The target is a response regulator from Oxalobacteraceae, possibly a single domain of it.

Target sequence: MTKTSFQVLVVEDNSDFLQILCEMLETLGHRPHGVSNAEDAVALLGTQPFDVLIADVQLPGMSGIDLAKIVARKAPEVRIVFSSGFGYLLTDKLDFDFVVLHKPYFLNQLKHAVEHYDSERRIVRQQ

Starting minibinder: RRISREALARALLYMFQENEEARRVLERARGSEGEDEALIRAARALARAQGDELSERFLDRVLRQ

Predicted starting complex, target first:
């Protein structure tokens, strides 16, 4: 049985983009929970379950990759979506499923990542 | 609920900062009256060119609120 409204944990340190990303998720019918850093995301994970994590890879302090490792261990059912700047190469060897959204993206790409969730690992071997 | 045009415009510039072609289109739009609205209209044109109807409708809604 497929959910039609996901609880989405959103981690993005750019406050304007965080706000807009949350608005886009609401427009798609989902329930976003936005925080500006990975430490606050970990705290929220302790208060309620989530269906999807959208995490900026390049966060100050704890990285989005480090956060995703915590989520994959603690809540392996959560869909992991990395939000990545153009040209960023994710070279880590990760032992969990994920999808990468490369900025810039809008509602079509966001919808596909969250709802379709092509769960195969995608490691881009680039510079 | 109202979506801040200023926040959307800043988010657009943030997202497109690394795409030189798209950034140039958005930067050119900033020289027009109502810079935030011009940026949003430019983003709508880009969404339309890509066939992204969901994004086009979202941007339309922000422009009309």
């Amino acid at each position: 049985m497929t959910k039609t409204s996901f609880q989405v944990l959103v981690v993005e340190d750019n406050s304007d983009f965080l706000q807009i990303l949350c608005e886009m998720l609401e427009t798609l019918g989902h329930r976003p929970h936005g925080v500006s850093n990975a430490e606050d995301a970990v705290a929220l994970l302790g208060t309620q379950p989530f269906d999807v994590l959208i995490a900026d890879v390049q966060l100050p302090g704890m990285s989005g990759i480090d956060l995703a490792k915590i989520v994959a261990r603690k809540a392996p059912e959560v869909r992991i979506v990395f939000s990545s700047g153009f040209g960023y190469l994710l070279t880590d060897k990760l032992d969990f499923d994920f999808v990468v959204l490369h900025k810039p993206y809008f509602l079509n790409q966001l919808k596909h990542a969250v709802e379709h969730y092509d769960s195969e690992r995608r490691i881009v071997r680039q510079q | 609920r109202r979506i801040s045009r200023e926040a959307l415009a800043r988010a657009l510039l943030y997202m497109f900062q690394e795409n030189e072609e798209a950034r140039r289109v958005l930067e050119r739009a900033r020289g027009s009256e109502g810079e935030d609205e011009a940026l949003i209209r430019a983003a709508r044109a880009l969404a339309r060119a890509q066939g992204d109807e969901l994004s086009e409708r979202f941007l339309d809604r922000v422009l009309r609120q």

All structures were computed, and every outcome came from comparing predicted interfaces rather than from measurement.

## Round 1: Arg10Glu and Phe58Asn

The Arg10Glu, Phe58Asn variant had a far lower predicted affinity than its parent, the starting design, and was dropped. No reliable pose emerged. In the parent, binder Arg10 in helix 1 formed a salt bridge with target Asp16, while Phe58 in helix 4 lay against target Glu23, Met24, Thr27 and Leu107. Charge repulsion at the first site and loss of a hydrophobic ring at the second could each explain the result.

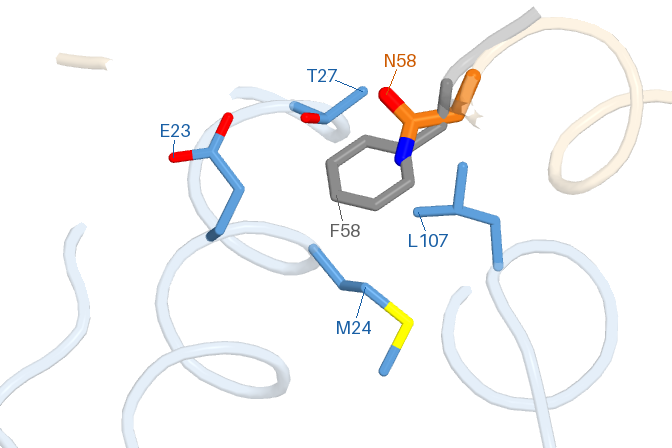
Phe58Asn near target Glu23, Met24, Thr27 and Leu107, with the old side chain gray, the new one orange and target residues blue. Only one of the repeated predictions is pictured each time, with dashes for its possible hydrogen bonds; the text counts only contacts that most of the models share.

## Round 2: Leu54Met and Phe58Tyr

Swapping in Leu54Met and Phe58Tyr was predicted to leave a weaker binder, so the parent stayed. In binder helix 4, Met54 touched target Leu107 and Lys111 just as leucine had. Tyr58, however, kept only target Leu107 among the phenylalanine's partners. Its added hydroxyl may have fitted poorly on this largely nonpolar patch.

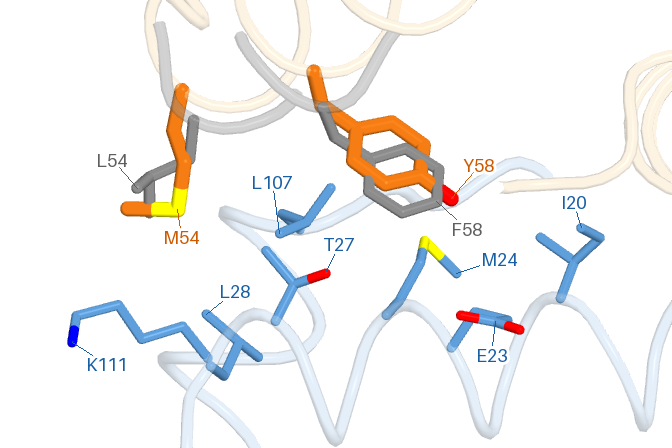
Phe58Tyr and Leu54Met near target Glu23, Met24, Thr27, Leu107 and Lys111.

## Round 3: Met15Leu and Glu35Ser

Introducing Met15Leu and Glu35Ser increased the predicted affinity, and both were carried into the new parent. In binder helix 1, Leu15 retained methionine's contacts with target Phe17, Pro104 and Phe106 and added Lys103. Binder Gln17 also reached target Phe86. Binder position 35, in a loop, had no persistent contact in either form. A branched, less flexible hydrophobe at 15 plausibly fitted better, although neither mutation was tried alone.

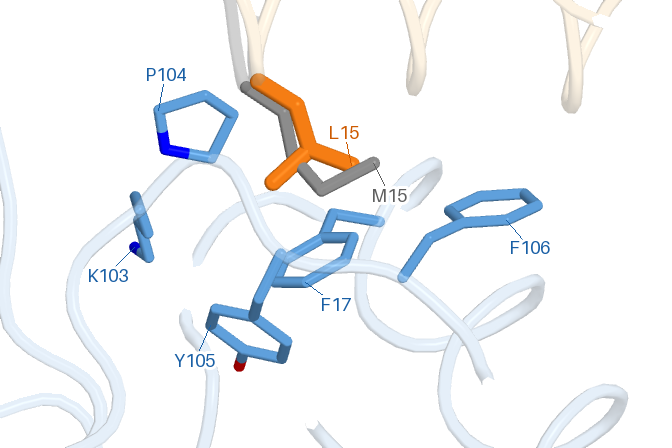
Met15Leu beside target Phe17 and the loop from Lys103 to Phe106.

## Round 4: Leu8Ala and Leu59Phe

Leu8Ala with Leu59Phe was flagged as a predicted gain in affinity, and this variant became the parent. Shortening binder residue 8 in helix 1 nearly removed its contact with target Ile20. Binder Ile3 now lay against target Gln19 and Ile20 and made a backbone hydrogen bond to Glu23, while binder Arg1 lost its salt bridges to target Glu23 and Glu26.

In binder helix 4, Phe59 met target Phe106, as leucine had. Either the resettled N-terminus or the pairing of aromatic rings may have helped.

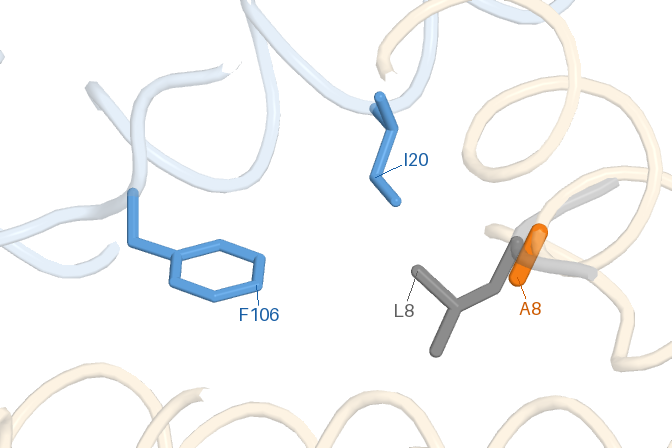
Leu8Ala shown with target Ile20 and Phe106.

## Round 5: Leu12Ala and Leu46Lys

With Leu12Ala and Leu46Lys, modelled affinity fell far below the parent's, and the pair was discarded. The variant had no dependable pose. Binder Leu12 in helix 1 and Leu46 in helix 3 had only grazed target Phe106, so direct contacts did not explain the loss. The leucines may instead have supported the binder's own fold.

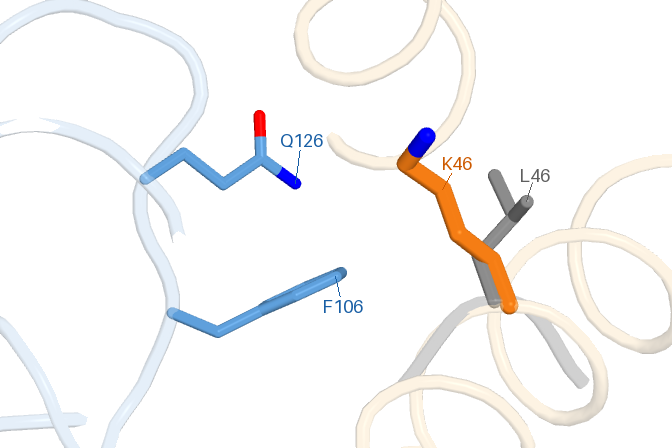
Leu46Lys shown with target Phe106 and Gln126.

## Round 6: Ala47Leu and Phe59Leu

Putting in Ala47Leu and Phe59Leu was expected to weaken binding, and neither was kept. In binder helix 3, Leu47 touched target Phe106 as alanine had, but Leu59 failed to hold the contact its ring had made there. Binder Leu12 and Leu15 gained contact with target Phe106, while binder Tyr14 lost its hydrogen bonds to target Glu12 and Asp56. Redistributing bulk around the target's ring may have shifted helix 1.

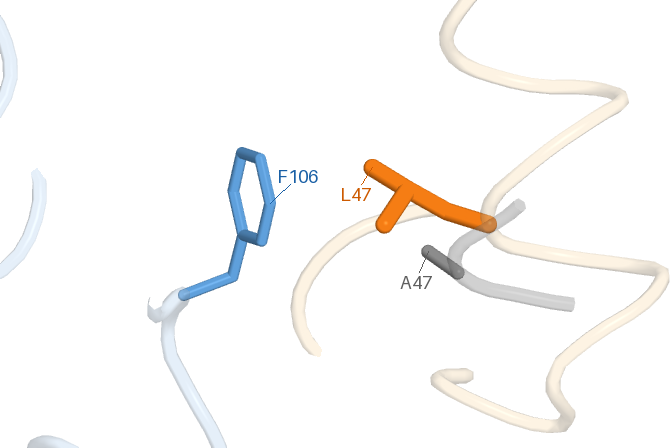
Ala47Leu beside target Phe106.

## Round 7: Glu18Ile and Gln65Glu

Introducing Glu18Ile and Gln65Glu lowered the computed affinity, leaving the parent in place. Binder Glu18, in a loop, had rested on target Gly85 and Phe86 and hydrogen-bonded to the Phe86 backbone. Isoleucine touched target Gly85 and Lys103 but could not make that bond, a likely cost. Binder residue 65 had no lasting contact before or after. A new salt bridge from binder Arg61 to target Glu23 apparently did not compensate.

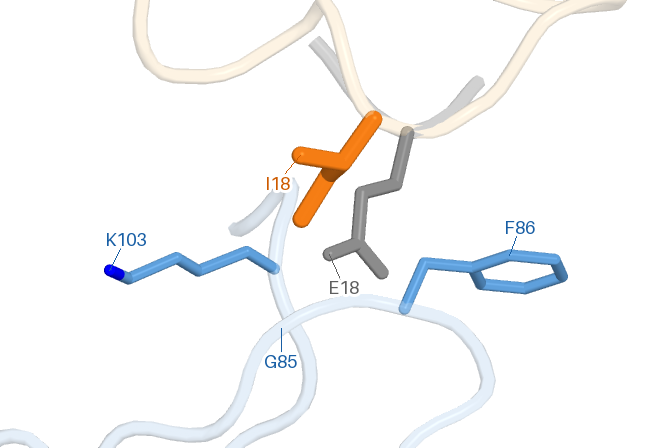
Glu18Ile near target Gly85, Phe86 and Lys103.

## Round 8: Tyr14Leu and Leu15Arg

Tyr14Leu with Leu15Arg was flagged for a large predicted loss of affinity and set aside. The model could not place it with confidence. Binder Tyr14 had hydrogen-bonded to target Glu12, Asp56 and Lys103 while lying against Asn14 and Phe17. Binder Leu15 had sat between target Phe17 and the Lys103 to Tyr105 stretch. The pair removed a bonding hydroxyl and put a charge at a hydrophobic site, and either could have hurt.

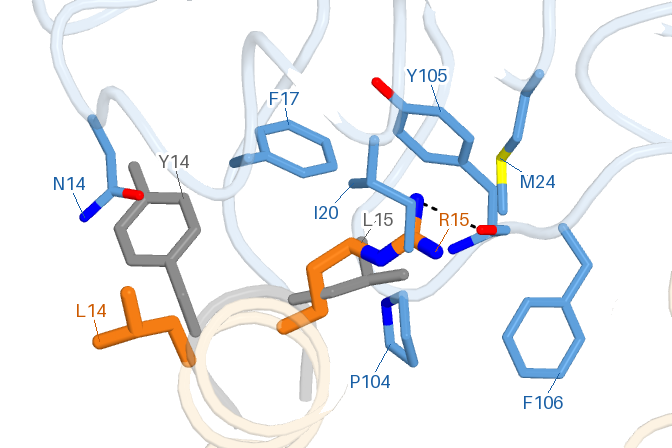
Leu15Arg and Tyr14Leu near target Asn14, Phe17, Pro104, Tyr105 and Phe106.

## Round 9: Ala11Glu and Glu18Gln

The Ala11Glu, Glu18Gln variant's predicted affinity was far below the parent's, and it was not retained. Its pose was uncertain. Binder Ala11 in helix 1 had sat against target Asp16 and Ile20, where glutamate would probably be crowded and repelled by the aspartate. Glutamine at binder position 18 preserved the size of the residue that bonded to target Phe86 but removed its charge. The two effects could not be separated.

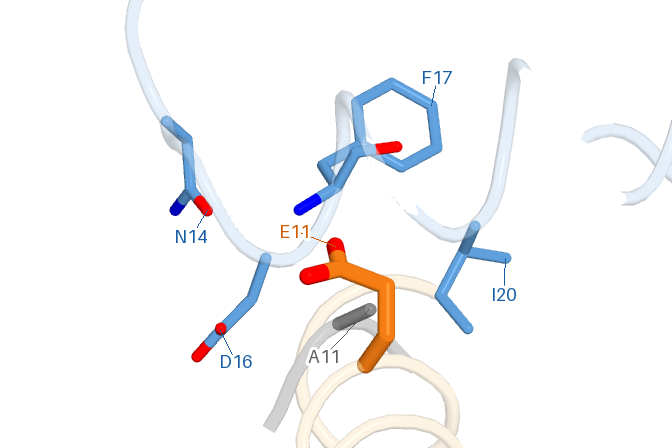
Ala11Glu near target Asn14, Asp16, Phe17 and Ile20.

## Round 10: Tyr14Leu and Phe16Tyr

Swapping in Tyr14Leu and Phe16Tyr gave a much weaker predicted binder, so the parent stood. Binder Leu14 touched only target Asn14, losing all of tyrosine's hydrogen bonds and its contact with target Phe17. Next along helix 1, binder Tyr16 kept phenylalanine's partners, target Pro104 and Phe106. Position 14 therefore looked the likelier cause, since leucine has neither the reach nor the hydroxyl to engage the target's charged cluster.

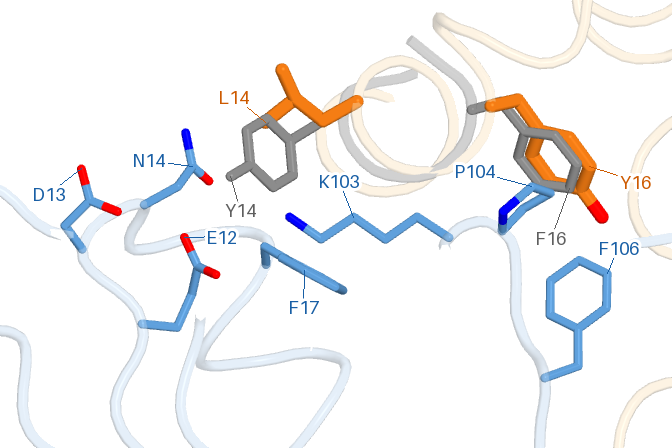
Tyr14Leu and Phe16Tyr near target Glu12, Asn14, Phe17, Lys103, Pro104 and Phe106.

## Round 11: Phe16Tyr and Leu54Gln

Introducing Phe16Tyr and Leu54Gln decreased the predicted affinity, and both were dropped. Binder Tyr16 again met target Pro104 and Phe106. Binder Gln54 still touched target Leu107, though an amide is probably a poorer partner for it than leucine. Hydrogen bonds from binder Tyr14 to target Asp56 and from binder Glu18 to target Phe86 disappeared. The loss was smaller than in round 10, which shared Phe16Tyr, supporting the case against Tyr14Leu.

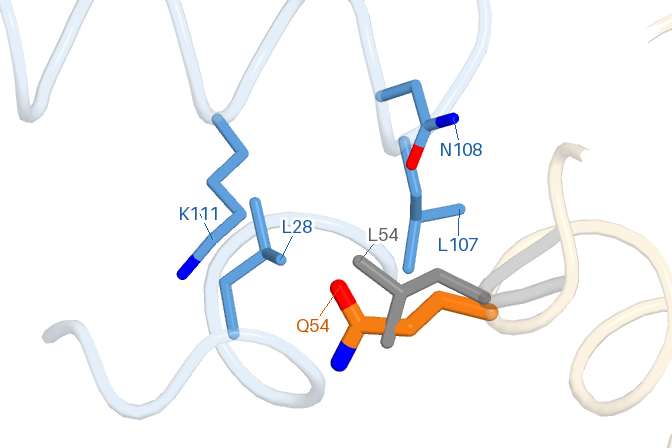
Leu54Gln near target Leu28, Leu107, Asn108 and Lys111.

## Round 12: Leu15Arg and Phe59Tyr

Leu15Arg with Phe59Tyr registered as a predicted loss of affinity and was not adopted. Binder Arg15 kept target Phe17 and hydrogen-bonded to the Tyr105 backbone, but gave up leucine's packing along that loop. Binder Tyr59 remained against target Phe106, while binder Ile3 lost its hold on target Gln19, Ile20 and Glu23. The new hydrogen bond seemingly did not repay the lost packing.

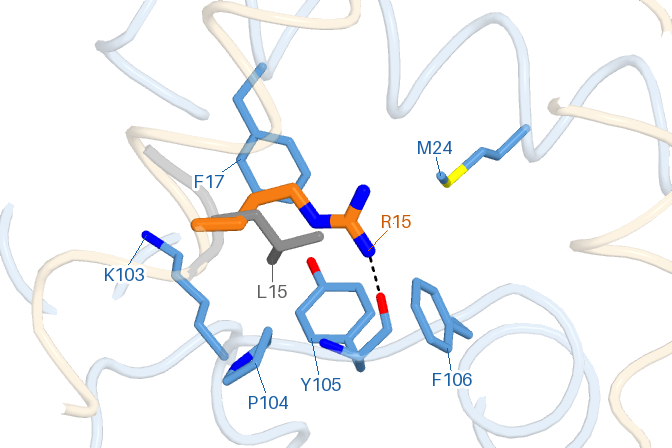
Leu15Arg near target Phe17, Met24 and the loop from Lys103 to Phe106.

## Round 13: Phe58Met and Arg61Ile

For Phe58Met with Arg61Ile, computed affinity was much lower than the parent's, and the variant was discarded. Binder Met58 retained target Glu23, Met24 and Leu107 but no longer reached Ile20. Further along helix 4, Arg61 had merely brushed target Thr27, and isoleucine made no stable contact. These changes were modest for so large a drop. The broad ring at 58 may have mattered beyond hydrophobicity alone, or arginine may have complemented the nearby acidic surface.

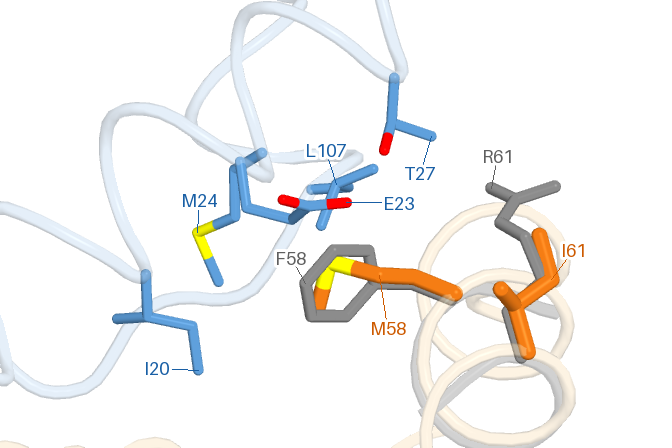
Phe58Met and Arg61Ile near target Ile20, Glu23, Met24, Thr27 and Leu107.

## Round 14: Ile3Leu and Phe58Tyr

Substituting Ile3Leu and Phe58Tyr was predicted to weaken binding, so the parent remained. In the binder's N-terminal loop, Leu3 kept target Gln19, Ile20 and the backbone hydrogen bond to Glu23, but no longer packed against Glu23. This time binder Tyr58 preserved all of phenylalanine's contacts and added a hydrogen bond to target Glu23. Lost packing at 58 thus could not explain both tyrosine variants. Here, binder Tyr14 also lost its bond to target Asp56.

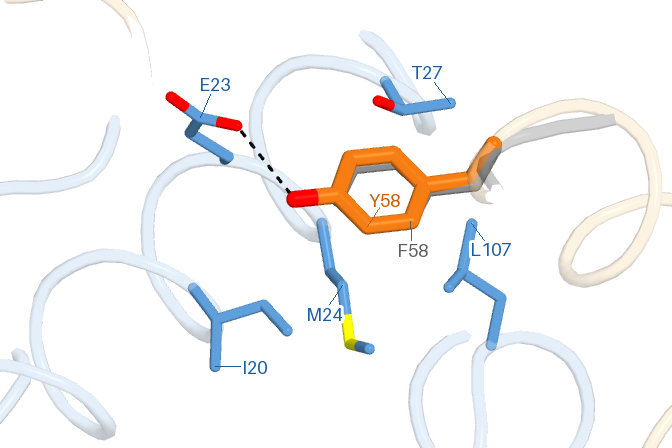
Phe58Tyr near target Ile20, Glu23, Met24, Thr27 and Leu107.

## Round 15: Asp52Ser and Gln65Lys

Introducing Asp52Ser and Gln65Lys sharply reduced the predicted affinity, and neither was carried forward. No trustworthy pose was found. Binder Asp52, in the loop before helix 4, had hydrogen-bonded to the backbone of target Leu107 and Asn108, whereas binder Gln65 had no regular contact. A carboxylate suits the exposed amides at the start of a helix, so losing it was the more plausible cause.

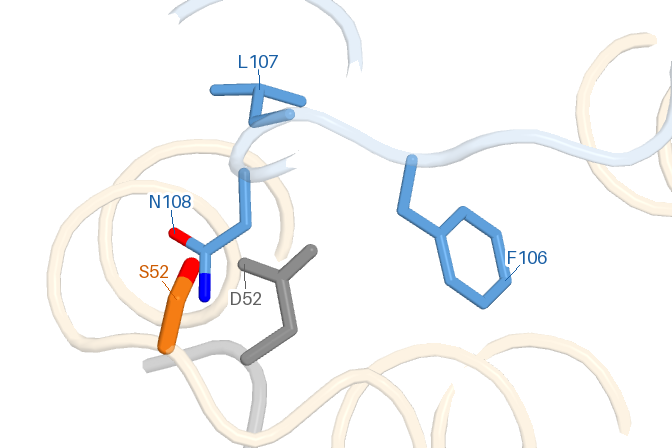
Asp52Ser near target Phe106, Leu107 and Asn108, with the variant laid onto the parent's pose.

## Round 16: Glu18Asn and Ser55Ile

Glu18Asn with Ser55Ile was flagged for a steep fall in modelled affinity and dropped. The shorter binder Asn18 touched target Phe86 but lost the backbone hydrogen bond and the contact with Gly85. In binder helix 4, Ser55 had nestled against target Phe106 and Leu107, bonding to the Leu107 backbone. Isoleucine kept only Phe106. Each mutation removed a backbone hydrogen bond, and both may have contributed.

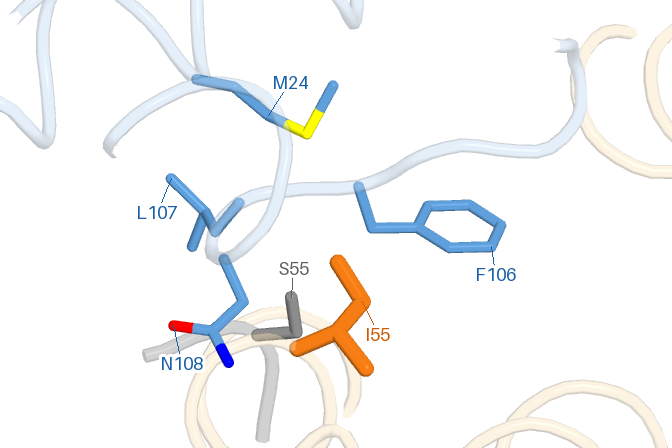
Ser55Ile near target Met24, Phe106, Leu107 and Asn108.

## Round 17: Asn19Arg and Phe58Gln

The Asn19Arg, Phe58Gln variant showed far lower predicted affinity than the parent, which was retained. In a binder loop, Arg19 kept asparagine's contact with target Pro104 and added Phe86. Binder Gln58 lost target Ile20, Glu23 and Met24, keeping only Leu107, and binder Ser55 stopped packing against that leucine. As with asparagine in round 1, an amide seemed a poor substitute for the ring at 58.

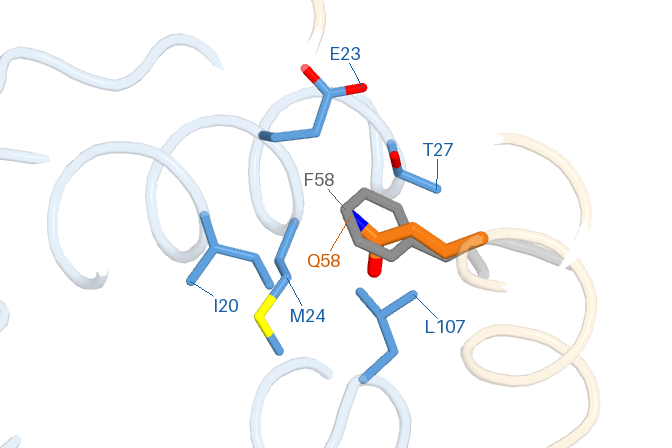
Phe58Gln near target Ile20, Glu23, Met24, Thr27 and Leu107.

## Round 18: Leu12Ala and Leu15Phe

Swapping in Leu12Ala and Leu15Phe was expected to leave a far weaker binder, and the pair was set aside. Binder Ala12 lost leucine's faint contact with target Phe106. Binder Phe15 kept target Phe17, Pro104 and Tyr105 but lost Lys103, and binder Tyr14 lost its bond to target Asp56. The larger ring may have displaced helix 1, although Leu12Ala had also accompanied a large loss in round 5.

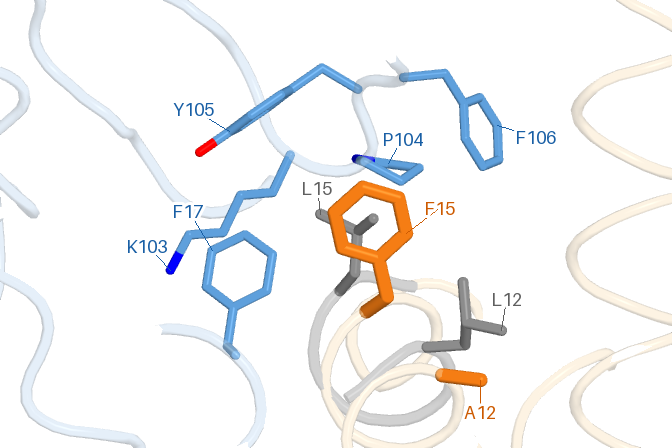
Leu15Phe and Leu12Ala near target Phe17 and the loop from Lys103 to Phe106.

## Round 19: Asp52Ser and Arg61Met

Introducing Asp52Ser and Arg61Met greatly decreased the computed affinity, so the parent was kept. Binder Ser52 still hydrogen-bonded to target Asn108 but lost the bond to the Leu107 backbone. Binder Met61 only skimmed target Glu23 and Thr27, and binder Tyr14 again lost target Asp56. Together with round 15, this suggested that serine could not replace aspartate's grip on the start of the target helix, though removing Arg61 may also have counted.

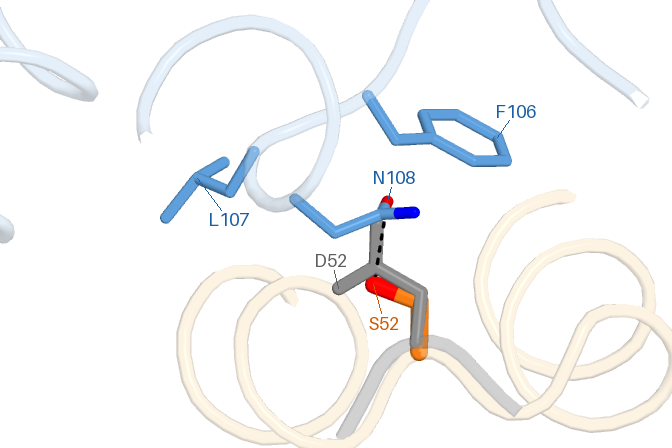
Asp52Ser near target Phe106, Leu107 and Asn108.

## The final design

The best design was the round 4 variant, carrying Leu8Ala, Met15Leu, Glu35Ser and Leu59Phe. It was predicted to bind better than the starting design, with a confidently modelled interface.

Final sequence: RRISREAAARALLYLFQENEEARRVLERARGSEGSDEALIRAARALARAQGDELSERFFDRVLRQ

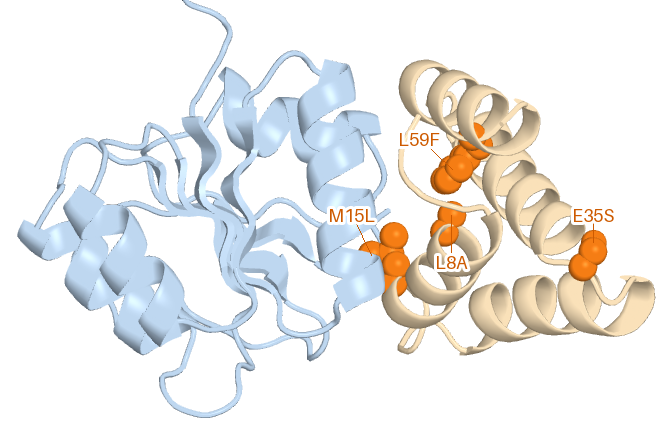
The final complex, with the target pale blue, the binder pale orange and side chains that differ from the start as orange spheres.

## What the predictions favored

Because mutations came in pairs, preferences at single positions remained inferences. The predictions favored a hydrophobic center, with binder Leu15 between target Phe17 and the Lys103 to Tyr105 stretch, binder Phe16 and Phe59 against target Phe106, and binder Phe58 across target Ile20, Met24 and Leu107. Binder Leu54 also covered target Leu107, and Ile3 lay on target Ile20. Small side chains seemed to suit binder positions 8, 11 and 47.

Around that center, they favored specific polar anchors. Binder Tyr14 engaged target Glu12, Asp56 and Lys103, and binder Arg10 paired with target Asp16. Binder Glu18 bonded to the backbone of target Phe86, while binder Asp52 and Ser55 held the start of the target helix at Leu107 and Asn108.

They argued against replacing binder Phe58, even with tyrosine, against arginine or phenylalanine at 15, and against acidic residues facing target Asp16. Variants that shortened the polar anchors or made them hydrophobic also fared worse, as did those replacing binder Leu12, Leu46 or Arg61, despite how little those residues touched the target.